# Shaping a nanobody against a DUF2087 domain-containing protein

A histidine, flanked by two phenylalanines, sits where a helix gives way to a loop in the target, a DUF2087 domain-containing protein from Oscillospiraceae. Its ring can both pack against hydrocarbon and form hydrogen bonds. The binder is a nanobody, numbered sequentially rather than by an antibody convention.

Target sequence: MTAPELSAQEKERILRGAVSSLSPLRLKVLPSKTAKKLVVLEAVAELFYPGETYTQAEVNARLEEIYPDPVTLRRDLVDFHFLCRTSDGARYWRPEPMQK

Starting nanobody: QVQLVESGGGLVQAGGSLRLSCAASGRTDDLLTVGWFRQAPGKEREFVAAIILYIGLTYYADSVKGRFTISRDNAKNTVYLQMNSLKPEDTAVYYCAAIEKPSSEIPNEEVYDYWGQGTQVTVSS

Here is the predicted structure of the unmutated complex.
Amino acid sequence: MTAPELSAQEKERILRGAVSSLSPLRLKVLPSKTAKKLVVLEAVAELFYPGETYTQAEVNARLEEIYPDPVTLRRDLVDFHFLCRTSDGARYWRPEPMQK
Amino acid sequence: QVQLVESGGGLVQAGGSLRLSCAASGRTDDLLTVGWFRQAPGKEREFVAAIILYIGLTYYADSVKGRFTISRDNAKNTVYLQMNSLKPEDTAVYYCAAIEKPSSEIPNEEVYDYWGQGTQVTVSS
Repeated sequence: MTAPELSAQEKERILRGAVSSLSPLRLKVLPSKTAKKLVVLEAVAELFYPGETYTQAEVNARLEEIYPDPVTLRRDLVDFHFLCRTSDGARYWRPEPMQK
Repeated sequence: QVQLVESGGGLVQAGGSLRLSCAASGRTDDLLTVGWFRQAPGKEREFVAAIILYIGLTYYADSVKGRFTISRDNAKNTVYLQMNSLKPEDTAVYYCAAIEKPSSEIPNEEVYDYWGQGTQVTVSS
């Protein structure tokens, strides 16, 4: 079982290949390969504050500032566990890093 | 192809502890999640715990929260389930399982792509 073994320098290199801008974050491409996608999704997740909840529309609005297809980004964020949601999709939040 | 092998099961008195191991071999680089399920005789298999490998996020069934801890050792390609304060109702065959395709449905056994053979845990009073 392998966790990504990427250094901060390697993550930055991947991000530079996927973005048109880092600050503010703007994506030119959403990588299809899992290792690169995880790096990008981790960076995108920082748009959301721990301890806050968001509606689907609020999530989409923030993602639209980054990438023209916010629905694909939102789906990936949920599927790769960078965001959680209620089963009915009414609320979204960042998972807290919990060991309990 | 991925193979999962559980170990560490056995007989223990109530209140005791056991640590289960799940060793993975084969094409393990694409695994996203490892989980533990258990099945007592005559009952449906139920979710116990899972860890999202690349971020370390953990999930637990309510019945084990606070007593069981899932963890991993990437150098050994192994996931552990530390089981403390064991009760007779924890008696079951414990299965390790892994997800290769992304899914938010961690407690749902149907999303797990690979399964181990299981290890017996028996908790006596």

All structures and outcomes here are predictions, and none has been checked by experiment.

The histidine is target His81, initially contacted by the binder's second and third binding loops, CDR2 and CDR3. The binder's framework meets target Met1. Each mutant is compared with the parent sequence, the best design up to that point, and every substitution is in the binder.

## Tyrosine 54 to isoleucine and serine 104 to tyrosine

With both substitutions, the binder's predicted hold on the target stays about the same. The pose shifts: in CDR2, position 54 keeps target Leu38 but trades Phe82 for Ala3, Leu6 and Ala35. In CDR3, Tyr104 packs against target Val78 and Asp79, which serine only grazed. Lost contacts with target Met1 and His81 may offset these gains. The parent sequence is retained.

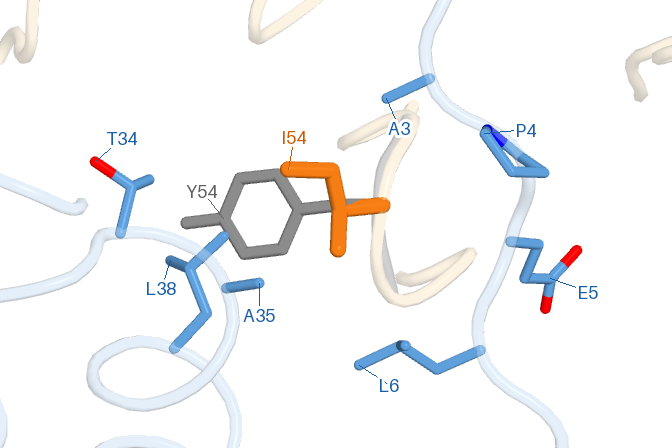
Tyrosine 54 (gray, old binder overlaid on the new pose) to isoleucine (orange), with target residues including Ala3, Leu6 and Leu38 in blue. Here and below, any dashes link polar atoms that lie close in one sampled model; the discussion ignores those that don't recur across predictions.

## Leucine 32 to isoleucine and isoleucine 52 to alanine

Given this pair, the modelled complex is more stable, and the mutant becomes the parent sequence. Position 32, in CDR1, still packs against target Phe80, and position 52, in CDR2, against His81. Binder Thr33 gains a hydrogen bond to His81 while Ser103 loses one, and Asp30 reaches target Thr34. The smaller alanine may make room around the histidine, although the two substitutions are not separated here.

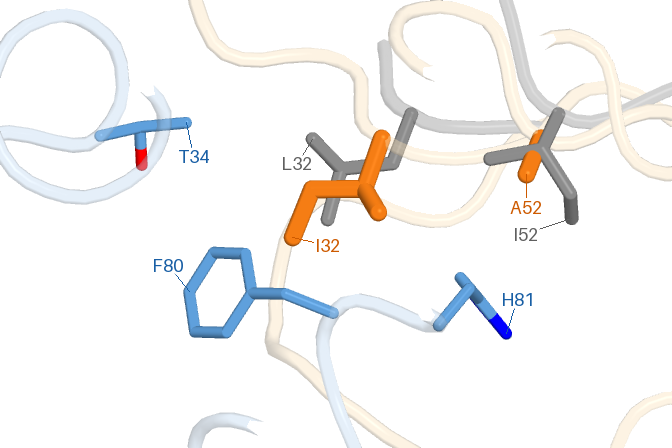
Leucine 32 to isoleucine and isoleucine 52 to alanine, with target Thr34, Phe80 and His81.

## Isoleucine 32 to threonine, serine 103 to glycine, serine 104 to lysine and isoleucine 106 to valine

Predicted binding is far worse, and no reliable pose emerges. In the parent sequence, Ile32, Ser104 and Ile106 rest against target Phe80, Val78 and His81, respectively. Smaller or more polar replacements may cover this patch poorly, and glycine may loosen CDR3, but no single substitution can be blamed.

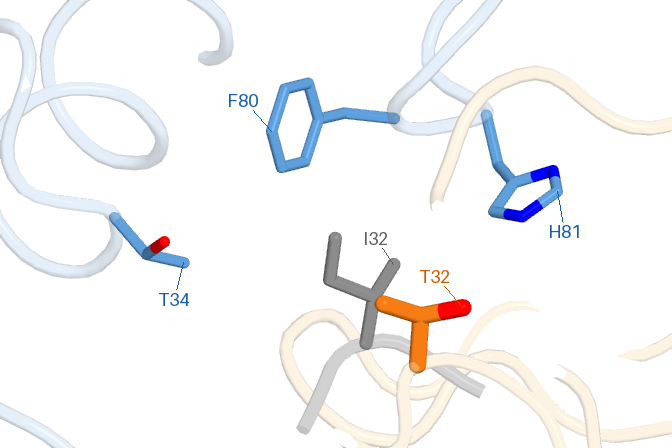
Isoleucine 32 to threonine, with target Thr34, Phe80 and His81.

## Threonine 33 to leucine and glycine 56 to threonine

Introducing these substitutions sharply lowers predicted affinity and leaves the binder's placement uncertain. Leucine lacks the hydroxyl with which Thr33 can hydrogen-bond to target His81. Threonine adds bulk in CDR2 where the Gly56 backbone pairs with that of target Gln99. Either could be responsible.

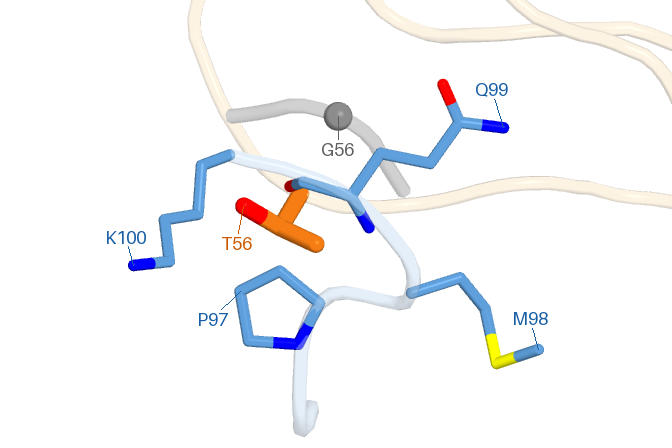
Glycine 56 to threonine, overlaid on the parent pose near target Met98 and Gln99.

## Aspartate 30 to serine, leucine 31 to methionine, isoleucine 32 to valine and leucine 57 to phenylalanine

This set amounts to a large downgrade in predicted binding, with no dependable model of the complex. It shortens the CDR1 side chains that meet target Thr34 and Phe80, alters one that grazes Thr2, and enlarges the CDR2 residue lying against Pro95. The individual effects remain unknown.

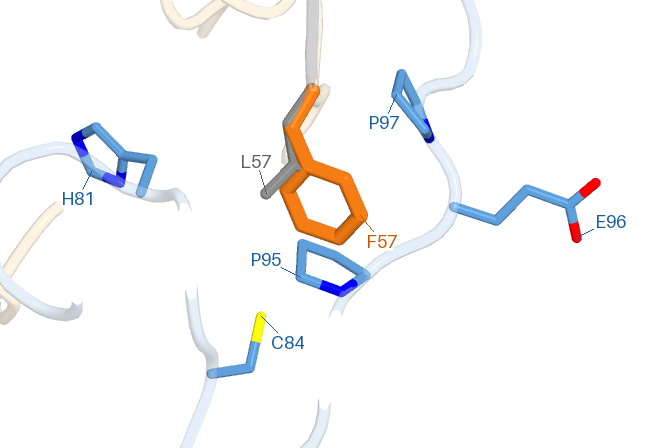
Leucine 57 to phenylalanine, overlaid on the parent pose near target His81, Cys84 and Pro95.

## Tyrosine 54 to methionine

With methionine here, the binder's hold is expected to loosen greatly, and its pose is unresolved. Tyr54 packs against target Ala3, Leu38, Glu42 and Phe82 and hydrogen-bonds to Lys11 and Glu42. A flexible methionine probably cannot replace both ring and hydroxyl. Isoleucine was tolerated, but in a shifted pose and with a second substitution.

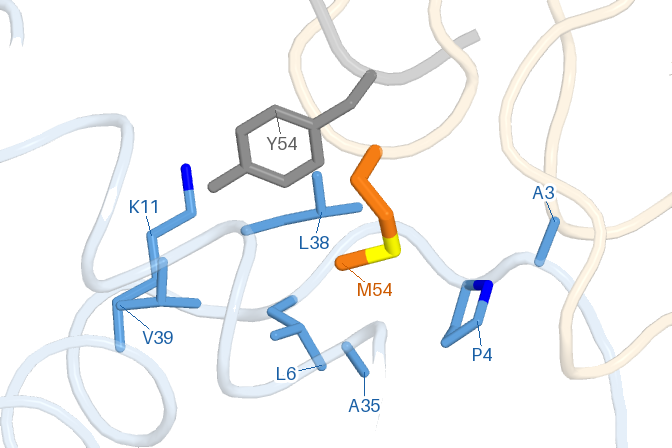
Tyrosine 54 to methionine, with target Ala3, Lys11 and Leu38.

## Serine 103 to threonine

Once the binder acquires this threonine, the computed complex is more stable, and the substitution is carried forward. The contacts do not explain the gain: both residues only brush target Asp79 and His81, and binder Ser104 loses its packing against Val78. Threonine's branched side chain may steady CDR3.

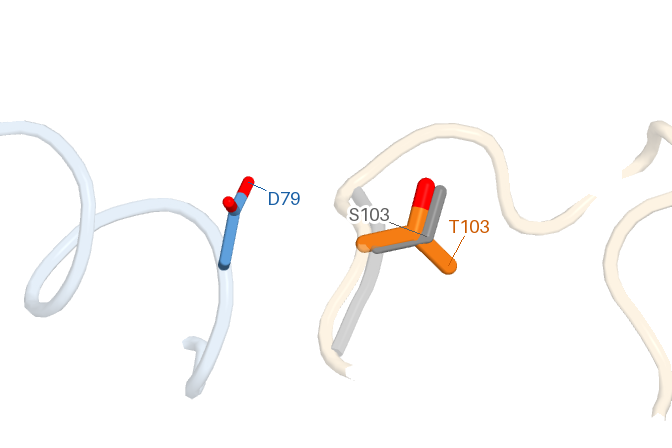
Serine 103 to threonine, beside target Asp79.

## Alanine 52 to isoleucine

The predicted verdict on restoring isoleucine is much worse binding. Both residues pack against target His81, but the binder loses hydrogen bonds from Thr33 to His81 and from Tyr54 to Lys11. New ones from Thr28 to target Met1 and from Thr103 to His81 apparently do not compensate. The larger side chain seems to fit poorly among its present neighbors.

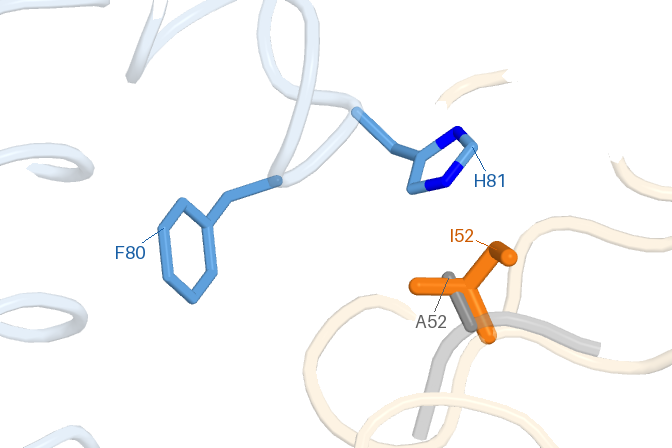
Alanine 52 to isoleucine, with target Phe80 and His81.

## Isoleucine 55 to arginine and glycine 56 to proline

Making both CDR2 substitutions greatly reduces predicted affinity, and the binder finds no convincing position. Ile55 offers a compact hydrophobic surface to target Phe82, while Gly56 skims Met98. The mutant adds a charge and restricts the backbone at once, so the cause is ambiguous.

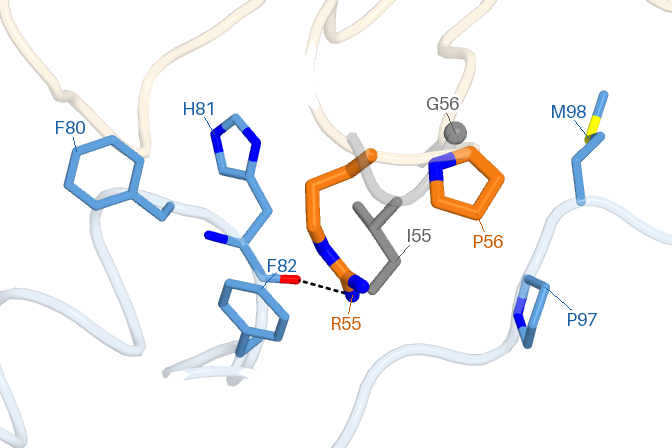
Isoleucine 55 to arginine and glycine 56 to proline, with target His81, Phe82 and Met98.

## Alanine 52 to isoleucine and isoleucine 55 to arginine

This pair represents a major setback for predicted binding. Ile52 still meets target His81, and Arg55 packs against Phe82 while hydrogen-bonding to the His81 backbone. Binder Tyr54 gains target Phe80 but loses its bond to Lys11. The contacts of binder Ile32 with Phe80 and Thr33 with His81 also disappear, which may outweigh the gains.

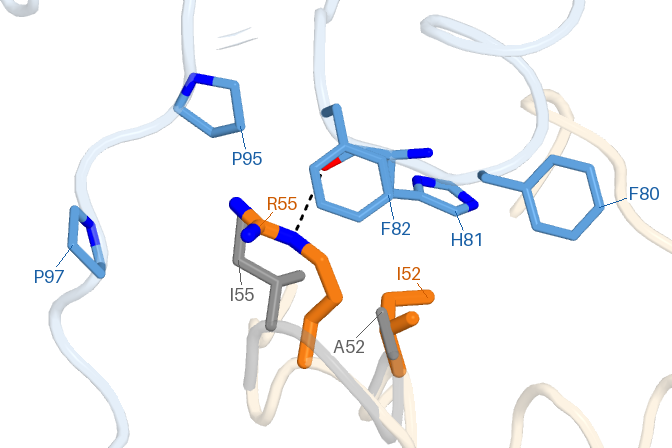
Isoleucine 55 to arginine and alanine 52 to isoleucine, with target Phe80, His81 and Phe82.

## Threonine 28 to proline, aspartate 30 to asparagine, threonine 33 to tyrosine and tyrosine 59 to glutamate

With these substitutions present, the modelled hold weakens drastically and no trustworthy pose remains. Thr33 in CDR1 and Tyr59 in CDR2 both hydrogen-bond to target His81, and their replacements differ in reach and shape. That is a plausible cause, though the changes at positions 28 and 30, beside target Met1 and Thr34, may contribute.

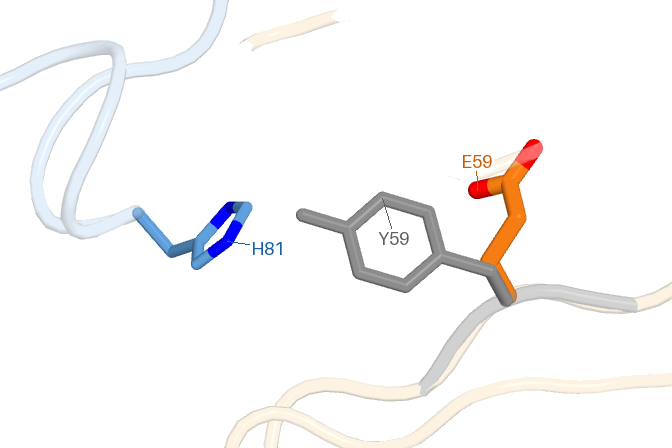
Tyrosine 59 to glutamate, overlaid on the parent pose beside target His81.

## Alanine 52 to isoleucine and glycine 56 to proline

If the binder takes on this pair, the complex is predicted to be less stable. Ile52 stays against target His81, and Pro56, like glycine, only skims Met98. Binder Tyr54 exchanges its bonds to target Lys11 and Glu42 for contact with Phe80, and Thr33 loses His81. The penalty is milder than with Ile52 alone, suggesting that proline partly compensates.

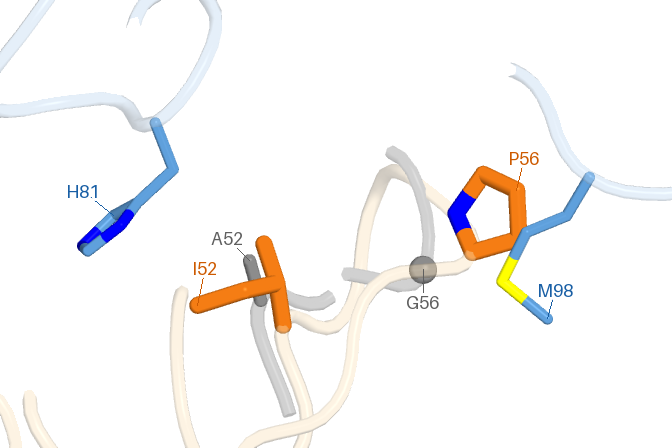
Glycine 56 to proline and alanine 52 to isoleucine, with target His81 and Met98.

## Isoleucine 55 to arginine

Computed binding worsens severely, and the complex cannot be modelled with confidence. Arginine alone is therefore enough to disrupt this parent sequence. Replacing the hydrophobic partner of target Phe82 with a long, charged side chain may be costly unless the surrounding loop positions it well.

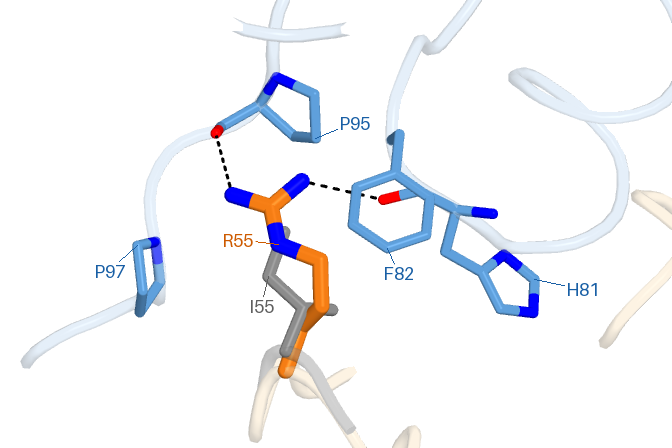
Isoleucine 55 to arginine, with target His81, Phe82 and Pro95.

## Tyrosine 54 to glutamate

Introducing glutamate lowers predicted affinity steeply, leaving no well-defined pose. The mutant loses the ring that packs against target Ala3, Pro4, Leu38 and Phe82. Although glutamate could pair with target Lys11, it would also put negative charge near Glu42 and among hydrophobic groups, probably a poor exchange.

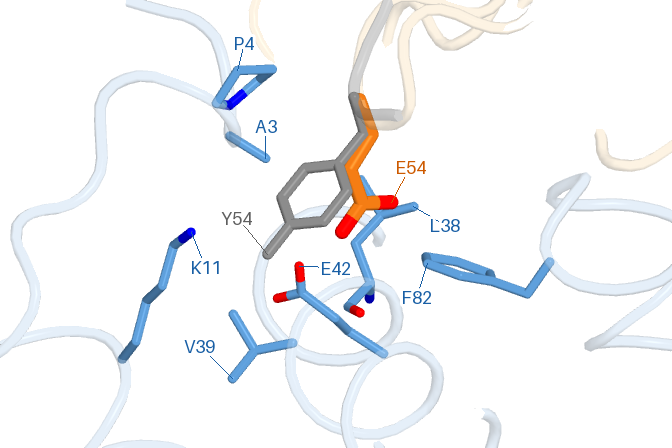
Tyrosine 54 to glutamate, overlaid on the parent pose near target Lys11, Leu38, Glu42 and Phe82.

## Isoleucine 32 to leucine, alanine 52 to isoleucine, isoleucine 55 to arginine and glycine 56 to proline

This combination is an upgrade to predicted binding and becomes the parent sequence. Arg55 packs against target Phe82 and hydrogen-bonds to the His81 backbone. Ile52 keeps its contact with His81, and binder Tyr59 now packs there too. Tyr54 engages target Phe80, giving up its bonds to Lys11 and Glu42, and Thr33 releases His81.

Leu32 and Pro56 make only glancing contacts, yet adding them to the unfavorable pairing of Ile52 and Arg55 reverses the outcome. Proline may hold CDR2 in a suitable shape while leucine accommodates the shift near Phe80. The benefit appears to depend on the combination.

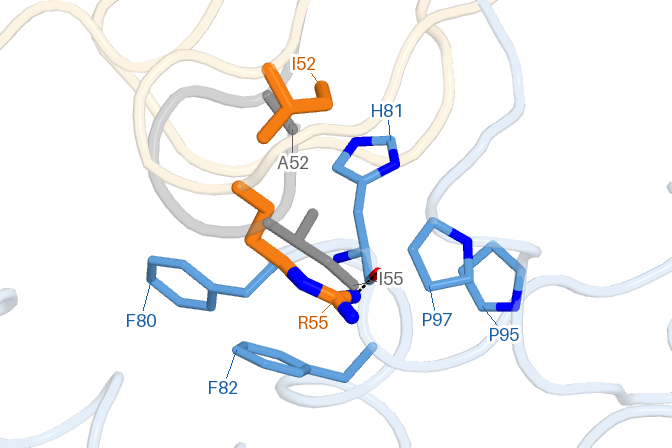
Isoleucine 55 to arginine and alanine 52 to isoleucine, with target Phe80, His81, Phe82 and Pro95.

## Threonine 58 to valine

With valine in this CDR2 position, the expected hold is essentially unchanged, and the parent sequence stands. Thr58 grazes target Gln99, whereas the similarly shaped but nonpolar valine packs against Met98. Binder Pro56 also gains a backbone hydrogen bond with Met98. Extra contact near the target's chain end seems to add little.

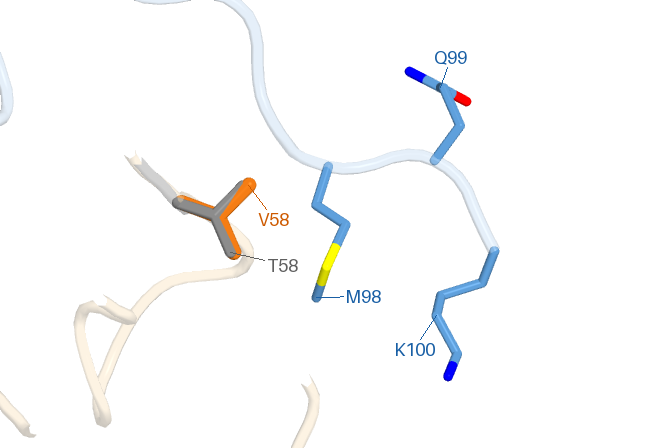
Threonine 58 to valine, with target Met98, Gln99 and Lys100.

## Threonine 103 to glycine

Assuming glycine replaces this threonine, the modelled complex is much less stable. The backbone hydrogen bond with target Asp79 survives, but the one to His81 is lost, as is the packing of binder Tyr59 on His81. New CDR2 contacts with target Phe82 and Met98 do not make up the difference. Together with threonine's advantage over serine, this suggests that CDR3 benefits from a restrained backbone here.

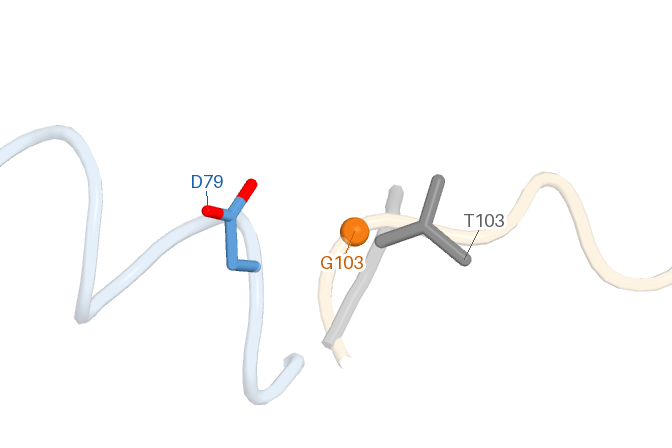
Threonine 103 to glycine, beside target Asp79.

## Threonine 28 to leucine, aspartate 29 to leucine, leucine 53 to tyrosine and isoleucine 106 to tyrosine

The predicted result is far poorer binding. Positions 28 and 29 lose their contacts with target Met1, Tyr53 only brushes Thr2 and Pro4 where leucine packed against Met1 and Thr2, and framework Asn77 loses its hydrogen bond to Met1. Tyr106 maintains packing on target His81. The losses cluster at the target's amino terminus, which likely explains the decline, though no substitution is isolated.

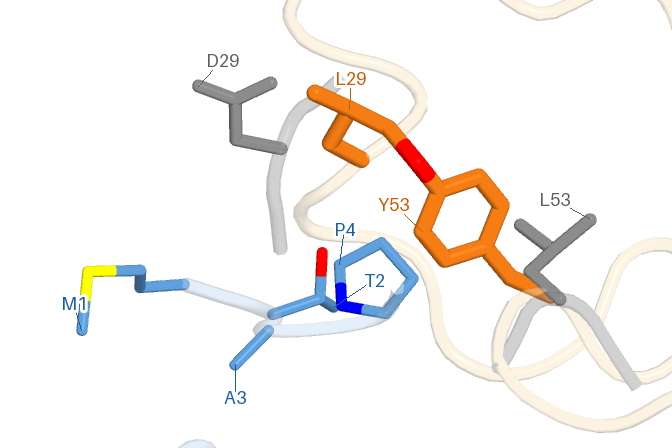
Leucine 53 to tyrosine and aspartate 29 to leucine, with target Met1, Thr2, Ala3 and Pro4.

## The resulting design

The best design overall is the mutant that combines Leu32, Ile52, Arg55 and Pro56 with the inherited Thr103. Positions 32 and 52 have returned to their original residues, so the net substitutions are isoleucine 55 to arginine, glycine 56 to proline and serine 103 to threonine. It is predicted to bind far better than the starting nanobody, with moderate confidence in the modelled interface.

Final sequence: QVQLVESGGGLVQAGGSLRLSCAASGRTDDLLTVGWFRQAPGKEREFVAAIILYRPLTYYADSVKGRFTISRDNAKNTVYLQMNSLKPEDTAVYYCAAIEKPTSEIPNEEVYDYWGQGTQVTVSS

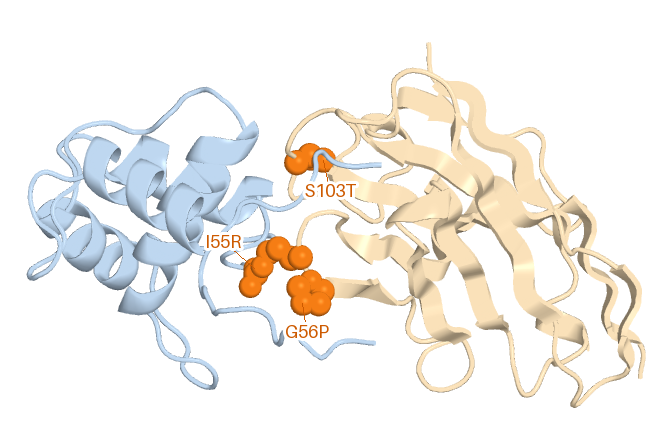
The final complex, with the target pale blue, the binder pale orange and side chains that differ from the start as orange spheres.

## What the target wants from a binder

The predictions favor surrounding target His81 with hydrophobic packing, from binder Ile52 and Ile106, and with hydrogen bonds, from Tyr59 and the Thr103 backbone. Beside it, they favor tyrosine at binder position 54, against target Leu38 and Phe80, and threonine over serine or glycine at 103. Target Phe82 accepts isoleucine at binder position 55, while arginine is favored only in the company of Leu32, Ile52 and Pro56.

The models also favor preserving the contacts of binder Thr28, Asp29, Leu53 and the framework with target Met1. They argue against methionine or glutamate at 54, glycine at 103, and introducing Ile52 or Arg55 singly into a binder carrying Ile32 and Ala52. At this site, a side chain's predicted value depends heavily on its neighbors.